# A nanobody against a Methanomicrobiales nucleotide kinase

Target kinase, possibly a single domain: MSKDISEISGRSSPLFIITGEQGEGKTTYLKQILDKLSNEDIRMSGIAAPGYFQDGLRSGFDLIDIATGKSTELCSIVKTPDSELYGRYYFMNSGISFGCNAILNPLKIGKTDLVVIDEVGRFELNGVMWAGCIDLLYEMNHPPMIWTVRRCFVDAVLKRWPYPKSVIVEINSVPQSDVIPEILHEIRQFRSISPLKCK

Starting nanobody: EVQLVESGGGVVQPGGSLRLSCAASGSISRNFFMAWYRQAPGKQRELVALIINRDIIESADSVKGRFTISRVNAKDTVYLQMNSLRPEDTALYYCYMAFFSSDGGSSYWGQGTLVTVSS

Structure prediction before any mutation:
């Protein structure tokens, strides 16, 4: 039975995809954008997932709630009772729940102008990690979003969640100074036609 | 291989209730994500309700307060309790589940169960 998700019609909301290869600095590029946007009157939410190293090897990822600045461990090479093995990392169930709440809660109370998801990739294409959060957002009149996506997954991600109004930002060829005005424009457009539902 | 089997669809009058169920069969890893989608004639498939990581439960605005998704502990079975049904809820309802696996996850669709709301 063919029940391909790609049969879902496209979403008209703006989406910025920051793309590059693993290790090319997508998270650093994202941080620099968010730092510059923080100088504007913009409420930002969602998640960032910086990796950490131990003895020269990437030993896991943390997860940062962008709205609050709070963090938790997402995954580690060290097993805990709350974790499940996924490739070479043990993913913490509490970390996953923390991330989903960081994505969803500010939207439910109307206190976000920009939603950030670092990173959308193979896990989400397979229906795990942030996929359910994205599915829910896809049904909403959500604000502009930024996703980080490895280059090899961009086409599959946009097939899974069609966004005709997507902007692909290749980190090696597009300076942040070119992108930030576009992001600000879309945020201002969203604010002007989508009044706050509650405070 | 995993197969998802839905049941509980049927014809009901406006204001009525139905309970859909979906069970996964086969030897499977830990269930991560369970959801119901629906597709009405001539419309796009849309999310109805979901459970993420066994503890995050959400529903689409169009059904909020009327539909409740739930799961059975220790089993890969999900339910959709549909109350206060309206003609616009008429659709083919699909179960969707995703599971953790060593390959980064796997996901499956059911065949769909038809819900018709008419007087």
């Amino acid at each position: 039975m063919s029940k391909d998700i790609s049969e879902i019609s496209g979403r008209s909301s703006p989406l910025f995809i920051i793309t590059g290869e693993q290790g090319e600095g997508k998270t650093t590029y994202l941080k620099q954008i968010l730092d510059k946007l923080s100088n504007e009157d913009i409420r930002m939410s969602g998640i960032a997932a910086p990796g950490y190293f131990q003895d020269g090897l990437r030993s896991g990822f943390d997860l940062i709630d962008i709205a609050t600045g709070k963090s938790t461990e997402l995954c580690s090479i060290v097993k805990t009772p709350d974790s499940e093995l996924y490739g070479r990392y043990y993913f913490m169930n509490s970390g996953i729940s923390f991330g989903c709440n960081a994505i969803l809660n500010p939207l439910k109370i109307g206190k976000t102008d920009l939603v950030v998801i670092d990173e959308v990739g193979r896990f989400e294409l397979n229906g795990v990690m942030w996929a359910g959060c994205i599915d829910l957002l896809y049904e909403m009149n959500h604000p502009p979003m930024i996703w980080t996506v490895r280059r090899c997954f961009v086409d599959a991600v946009l097939k899974r969640w069609p966004y005709p109004k997507s902007v692909i930002v290749e980190i090696n060829s597009v300076p942040q100074s070119d992108v930030i005005p576009e992001i600000l424009h879309e945020i201002r457009q969203f604010r002007s036609i989508s009044p706050l539902k509650c405070k | 291989e995993v197969q998802l089997v839905e049941s509980g669809g049927g014809v009901v009058q406006p204001g009525g209730s139905l309970r859909l169920s979906c069970a996964a069969s086969g030897s499977i890893s830990r269930n991560f994500f369970m959801a119901w989608y629906r597709q009405a004639p001539g419309k796009q498939r849309e999310l109805v309700a979901l459970i993420i990581n066994r503890d995050i439960i959400e529903s689409a605005d169009s059904v909020k307060g009327r539909f409740t998704i739930s799961r059975v502990n220790a089993k890969d079975t999900v339910y959709l309790q549909m109350n206060s049904l309206r003609p616009e809820d008429t659709a083919l309802y699909y179960c969707y589940m995703a599971f953790f696996s060593s390959d980064g996850g796997s996901s499956y669709w059911g065949q769909g169960t038809l819900v018709t709301v008419s007087s």

The site spans a target strand (E84 to Y86), a loop (G127 to M129) and helical surfaces carrying N93, I96, S97, C100, K108, G132 and L136. All structures are predictions, and every binding outcome is scored from them rather than measured. Numbering runs sequentially along each chain, without an antibody scheme. Each step changes binder residues in the running best and is compared with it.

## Contacts across the three CDRs

What does D55E+F99Y do to the starting design? Predicted binding is reduced. In CDR2, E55 keeps the hydrogen bond that D55 makes to target S97 and lies closer against it. In CDR3, Y99 only grazes target V128, as F99 does. These contacts do not explain the decline.

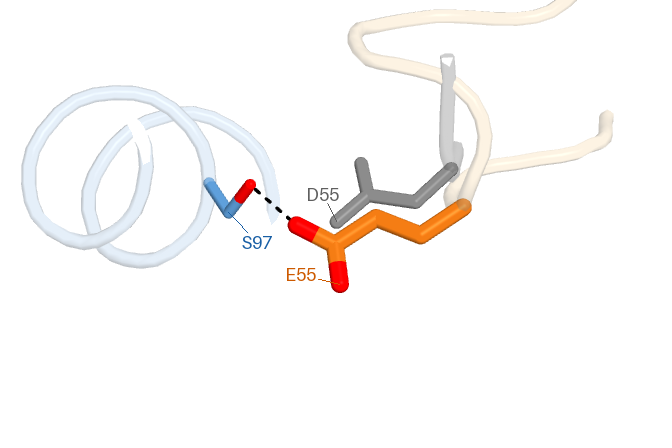
D55E beside target S97, with the old side chain gray, the new one orange and the target blue. Dashes in these pictures mark polar contacts in a single prediction; the text follows the consensus of the predictions, so the two can differ.

How does A98L fare in CDR3? It is predicted to be very harmful. A98 rests against target G127, and with leucine the complex cannot be modelled reliably. Glycine lets a partner come right up to the backbone, so there is probably little room beyond alanine's methyl group.

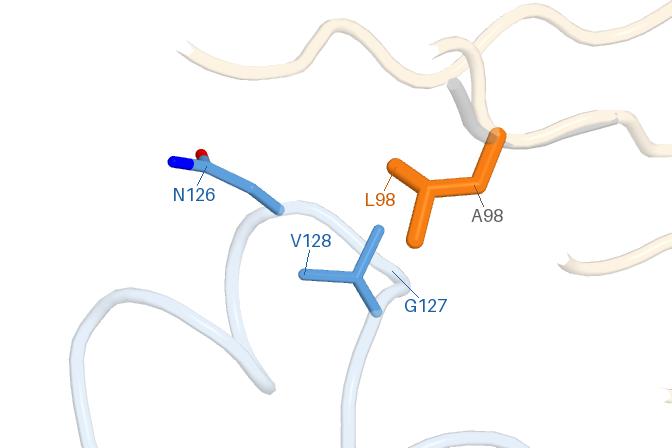
A98L overlaid on the earlier pose, with target N126, G127 and V128.

What follows from N53K+F100Y? The pair underperforms badly in silico. N53 in CDR2 hydrogen-bonds to target S97 and the N93 backbone, while F100 in CDR3 lies against target Y86 and I96. The variant has no dependable placement, and either the long, charged lysine or the added hydroxyl could be responsible.

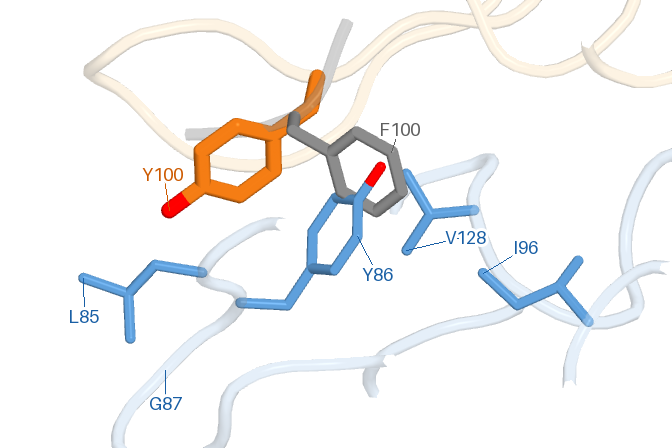
F100Y among target L85, Y86, G87, I96 and V128.

And R30F+S59D? This step is computed to be highly unfavorable, leaving the binder's position uncertain. R30 in CDR1 forms a salt bridge with target E84, which phenylalanine cannot replace. That loss is a plausible cause, though the other change adds a charge in CDR2 where S59 skims target L136.

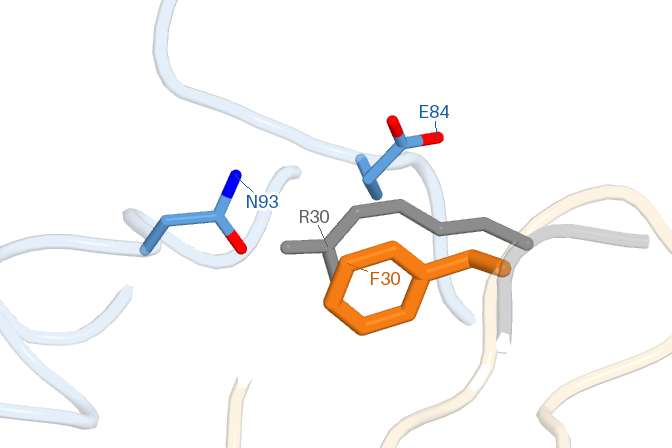
R30F overlaid on the earlier pose, with target E84 and N93.

## CDR3 and the neighboring loops

What does F100V do? Predicted binding improves, and this becomes the running best. V100 keeps the contact with target Y86 but no longer reaches I96. Binder I52 also loses its packing against target C100, and binder I56 against target S97. Lost contacts do not explain a gain, but the smaller side chain may let CDR3 settle more comfortably.

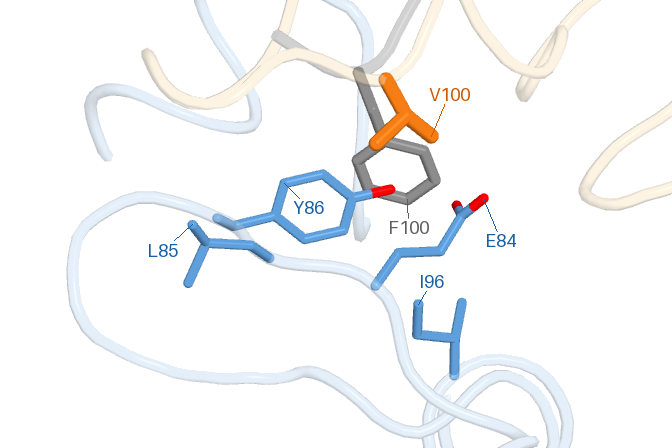
F100V with target E84, L85, Y86 and I96.

On that background, how does A98L+V100I perform? It is predicted to be severely damaging. Both changes enlarge side chains that touch the target, at G127 and Y86 respectively, and no reliable complex emerges. A98L is already very harmful alone in the predictions, so this says little about isoleucine.

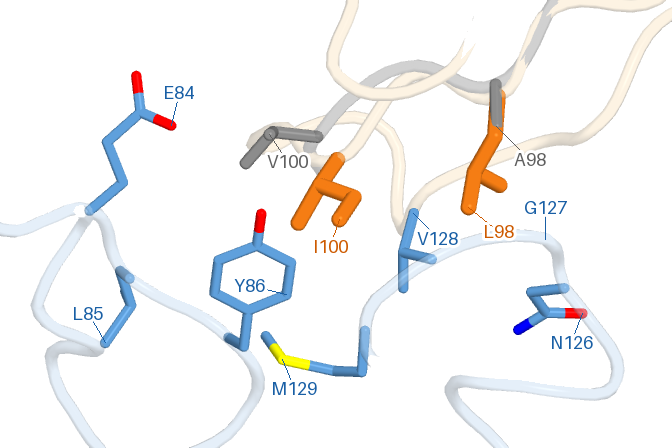
A98L+V100I overlaid on the earlier pose, with target Y86, G127 and their neighbors.

What comes of N53F+S106A? Predicted binding falls sharply. In this running best, N53 only brushes target N93, I96 and S97. F53 presses against N93 but offers no hydrogen-bonding group, and binder L50 loses contact with target G132. CDR3 position 106 stays at the margin of target N126. The ring may shift CDR2, although its effect is not isolated.

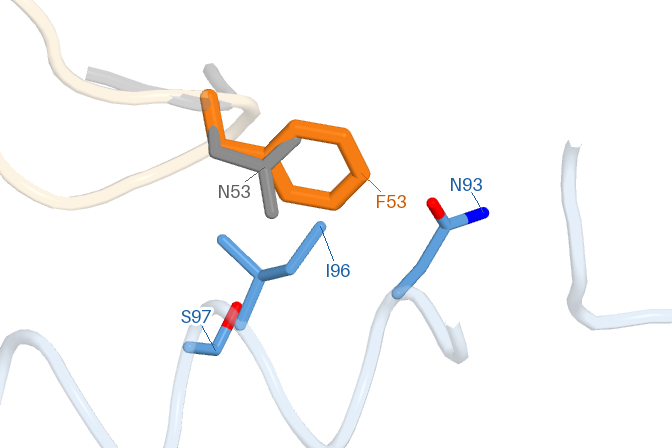
N53F with target N93, I96 and S97.

What is the effect of I28T+S107Q? The pair outperforms the running best in silico and replaces it. CDR1 position 28 has no lasting target contact before or after. In CDR3, S107 hardly reaches target N126, whereas the longer Q107 lies against it and hydrogen-bonds to the target L125 backbone. Glutamine is the likelier contributor, but neither change is tested alone.

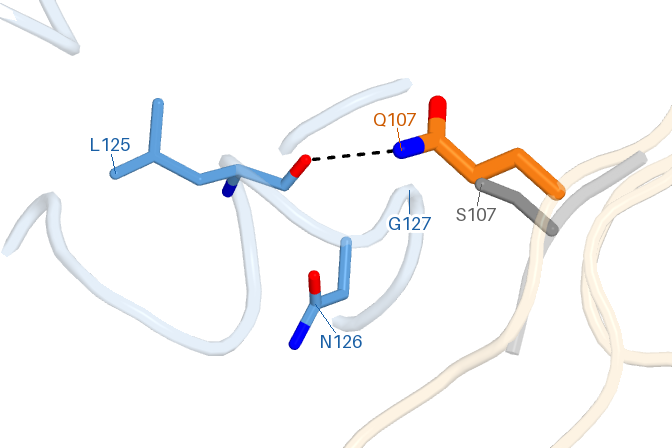
S107Q with target L125, N126 and G127.

## The CDR2 face and the CDR3 tip

How does L50Y fare in CDR2? It is computed to be strongly unfavorable. L50 sits against target G132, while Y50 meets target L136 instead, and binder framework residue L47 loses contact with target E139. The ring seems too large for the close approach to this glycine.

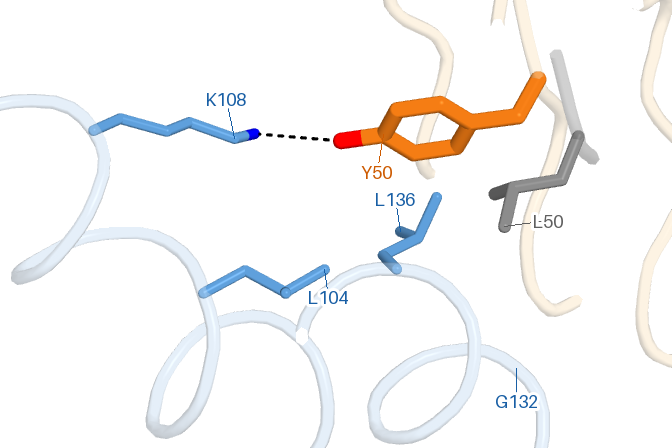
L50Y with target L104, K108, G132 and L136.

What about N53I+D103S? Predicted binding is greatly reduced. Here N53 touches target I96 and hydrogen-bonds to S97 and the N93 backbone, bonds an isoleucine side chain cannot make. D103 in CDR3 only skirts target R122 and N126. Suspicion falls mainly on isoleucine, but the variant's placement is too uncertain to tell.

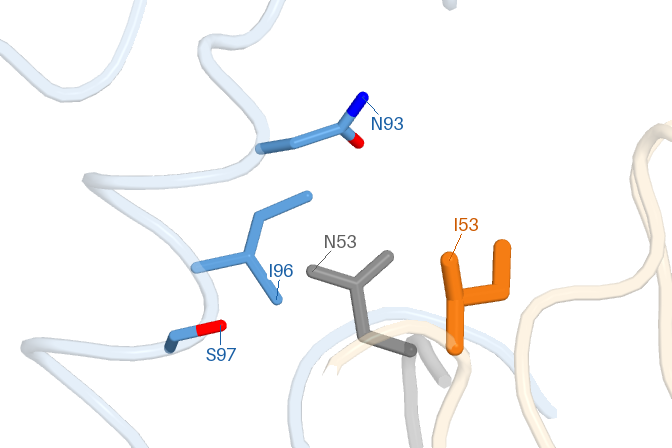
N53I overlaid on the earlier pose, with target N93, I96 and S97.

What happens with D103Q+G105L? The step is predicted to be very harmful, and no trustworthy complex forms in the model. D103 lies lightly by target R122 and N126, and G105 by target N126 and V128. Leucine may crowd the CDR3 turn or restrict its backbone, and removing a negative charge near R122 could also matter.

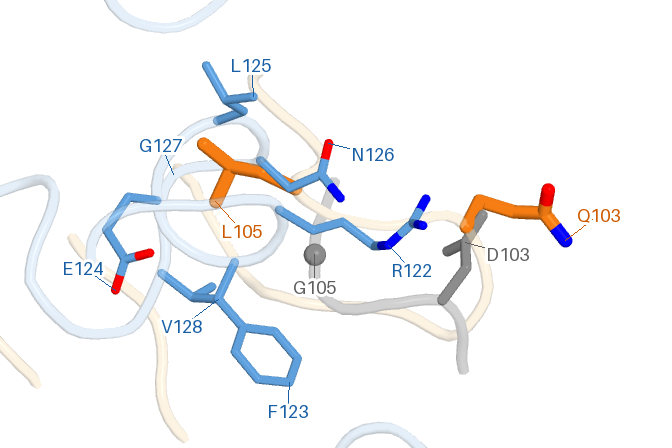
D103Q+G105L overlaid on the earlier pose, with target R122 through V128.

What does S106L do? It is predicted to be tolerated, with binding about unchanged, and is not carried forward. Serine and leucine both just graze target N126, suggesting that this side chain points mostly away from the interface.

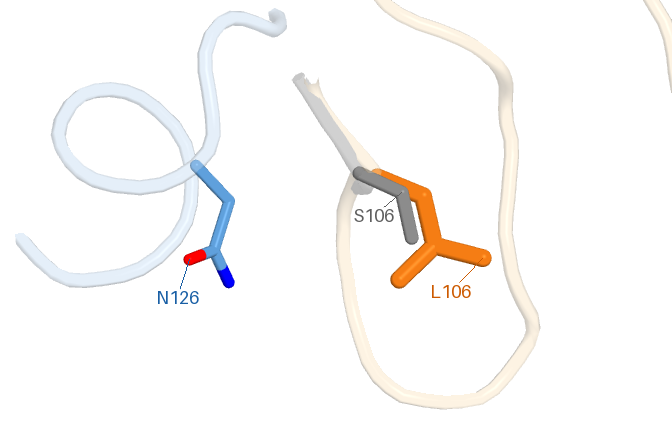
S106L beside target N126.

## The helices and the G127 loop

How does F33N+N53H perform? It is predicted to be advantageous and becomes the running best. In CDR1, N33 trades phenylalanine's contact with target G132 for a hydrogen bond to the target G127 backbone. H53 hydrogen-bonds to target N93 and S97 while lying against N93 and I96, combining a ring with polar atoms.

Elsewhere, binder Q44 gains a hydrogen bond to target R11, and binder E46 is no longer close to the like-charged target E139. Hydrogen bonds from binder Y37 to target D135 and binder D55 to target S97 disappear. The binder appears to shift, and the credit belongs to the pair.

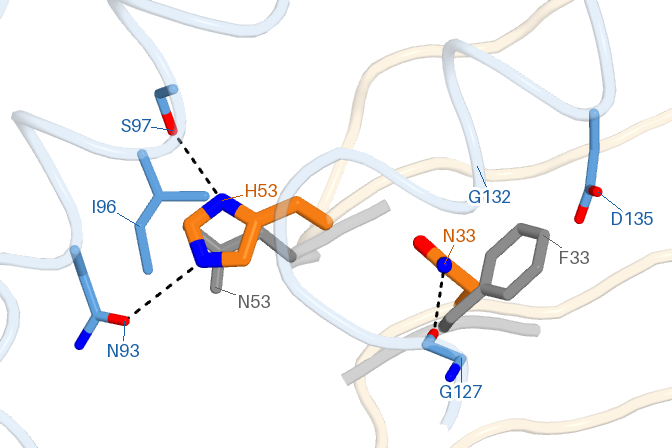
F33N+N53H with target N93, I96, S97, G127, G132 and D135.

What follows from N33F+R54S? The variant underperforms by a wide margin in silico. F33 returns to target G132, giving up the G127 backbone bond, and S54 in CDR2 loses arginine's contact with target N93. The bond from binder Y37 to target D135 returns, as does the likely repulsion between binder E46 and target E139. This suggests that position 33 influences how the framework sits, though R54S may share the blame.

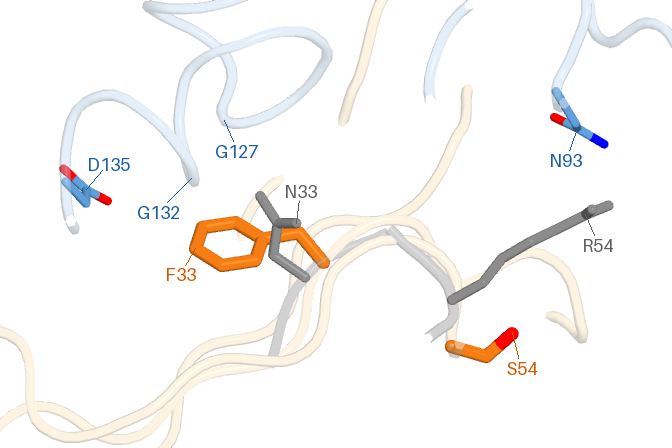
N33F+R54S with target N93, G127, G132 and D135.

And E58I+G104V? These changes are computed to be highly unfavorable, with no reliable binding arrangement. E58 in CDR2 forms a salt bridge with target K108 and touches L136, while G104 in CDR3 brushes target F123. Isoleucine removes the charge pairing and valine may strain the turn, so either could account for the result.

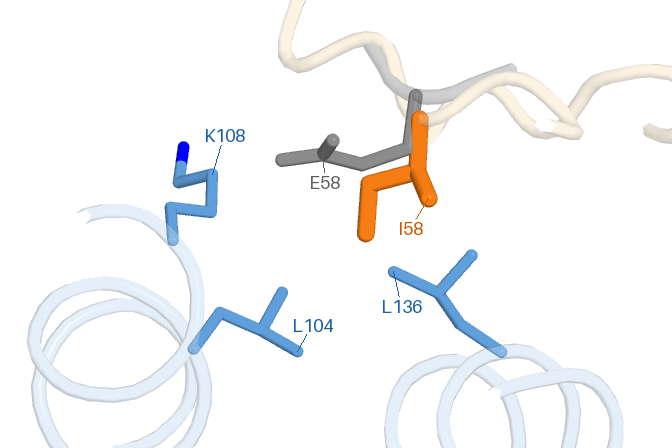
E58I overlaid on the earlier pose, with target L104, K108 and L136.

What does N33R+H53N do? Predicted binding drops steeply, and the binder cannot be placed with confidence. The step replaces both N33, bonded to the target G127 backbone, and H53, which engages target N93, I96 and S97. Earlier running bests accommodate N53, so the long, charged arginine is the likelier problem.

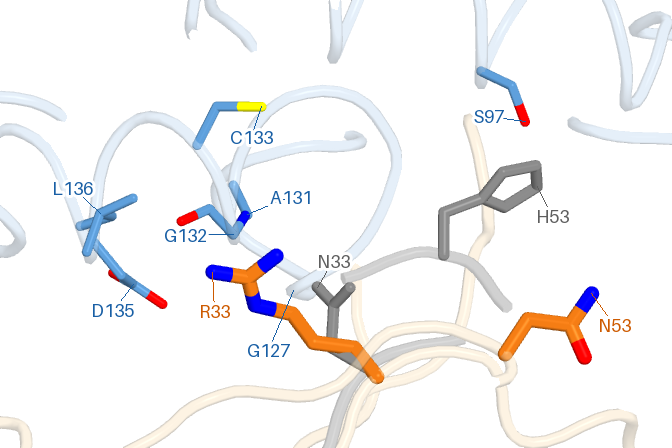
N33R+H53N overlaid on the earlier pose, with target S97, G127, G132, D135 and nearby residues.

## The whole interface

The best design overall carries I28T+F33N+N53H+F100V+S107Q. It far outperforms the start in silico, and its interface is modelled with confidence.

Its sequence: EVQLVESGGGVVQPGGSLRLSCAASGSTSRNFNMAWYRQAPGKQRELVALIIHRDIIESADSVKGRFTISRVNAKDTVYLQMNSLRPEDTALYYCYMAFVSSDGGSQYWGQGTLVTVSS

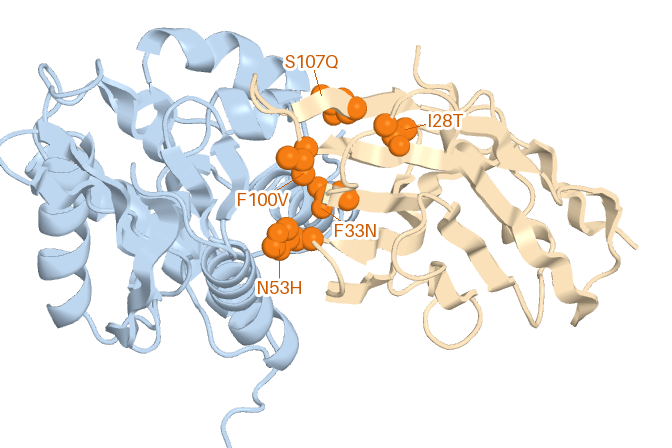
The final complex, with the target pale blue, the binder pale orange and side chains that differ from the start as orange spheres.

The predictions favor compact nonpolar side chains at the close contacts: binder A98 against target G127, L50 against G132 and V100 against Y86. Single changes support all three. Binder F32 supplies a broader hydrophobic contact with target Y86, I96, V128 and M129, although it is never varied.

Around these, the models favor hydrogen-bonding side chains: binder N33 and Q107 for the target backbone at G127 and L125, and H53 for target N93 and S97. They also favor keeping binder R30 opposite target E84, E58 opposite K108, and R54 against N93. These preferences come from paired changes and are less certain.

The clearest things to avoid, by prediction, are larger side chains at binder positions 50 and 98. Purely hydrophobic residues or lysine at 53, arginine at 33, and replacements of D103, G104 or G105 appear only in pairs that fare poorly in silico. Position 106 accepts leucine with no predicted gain.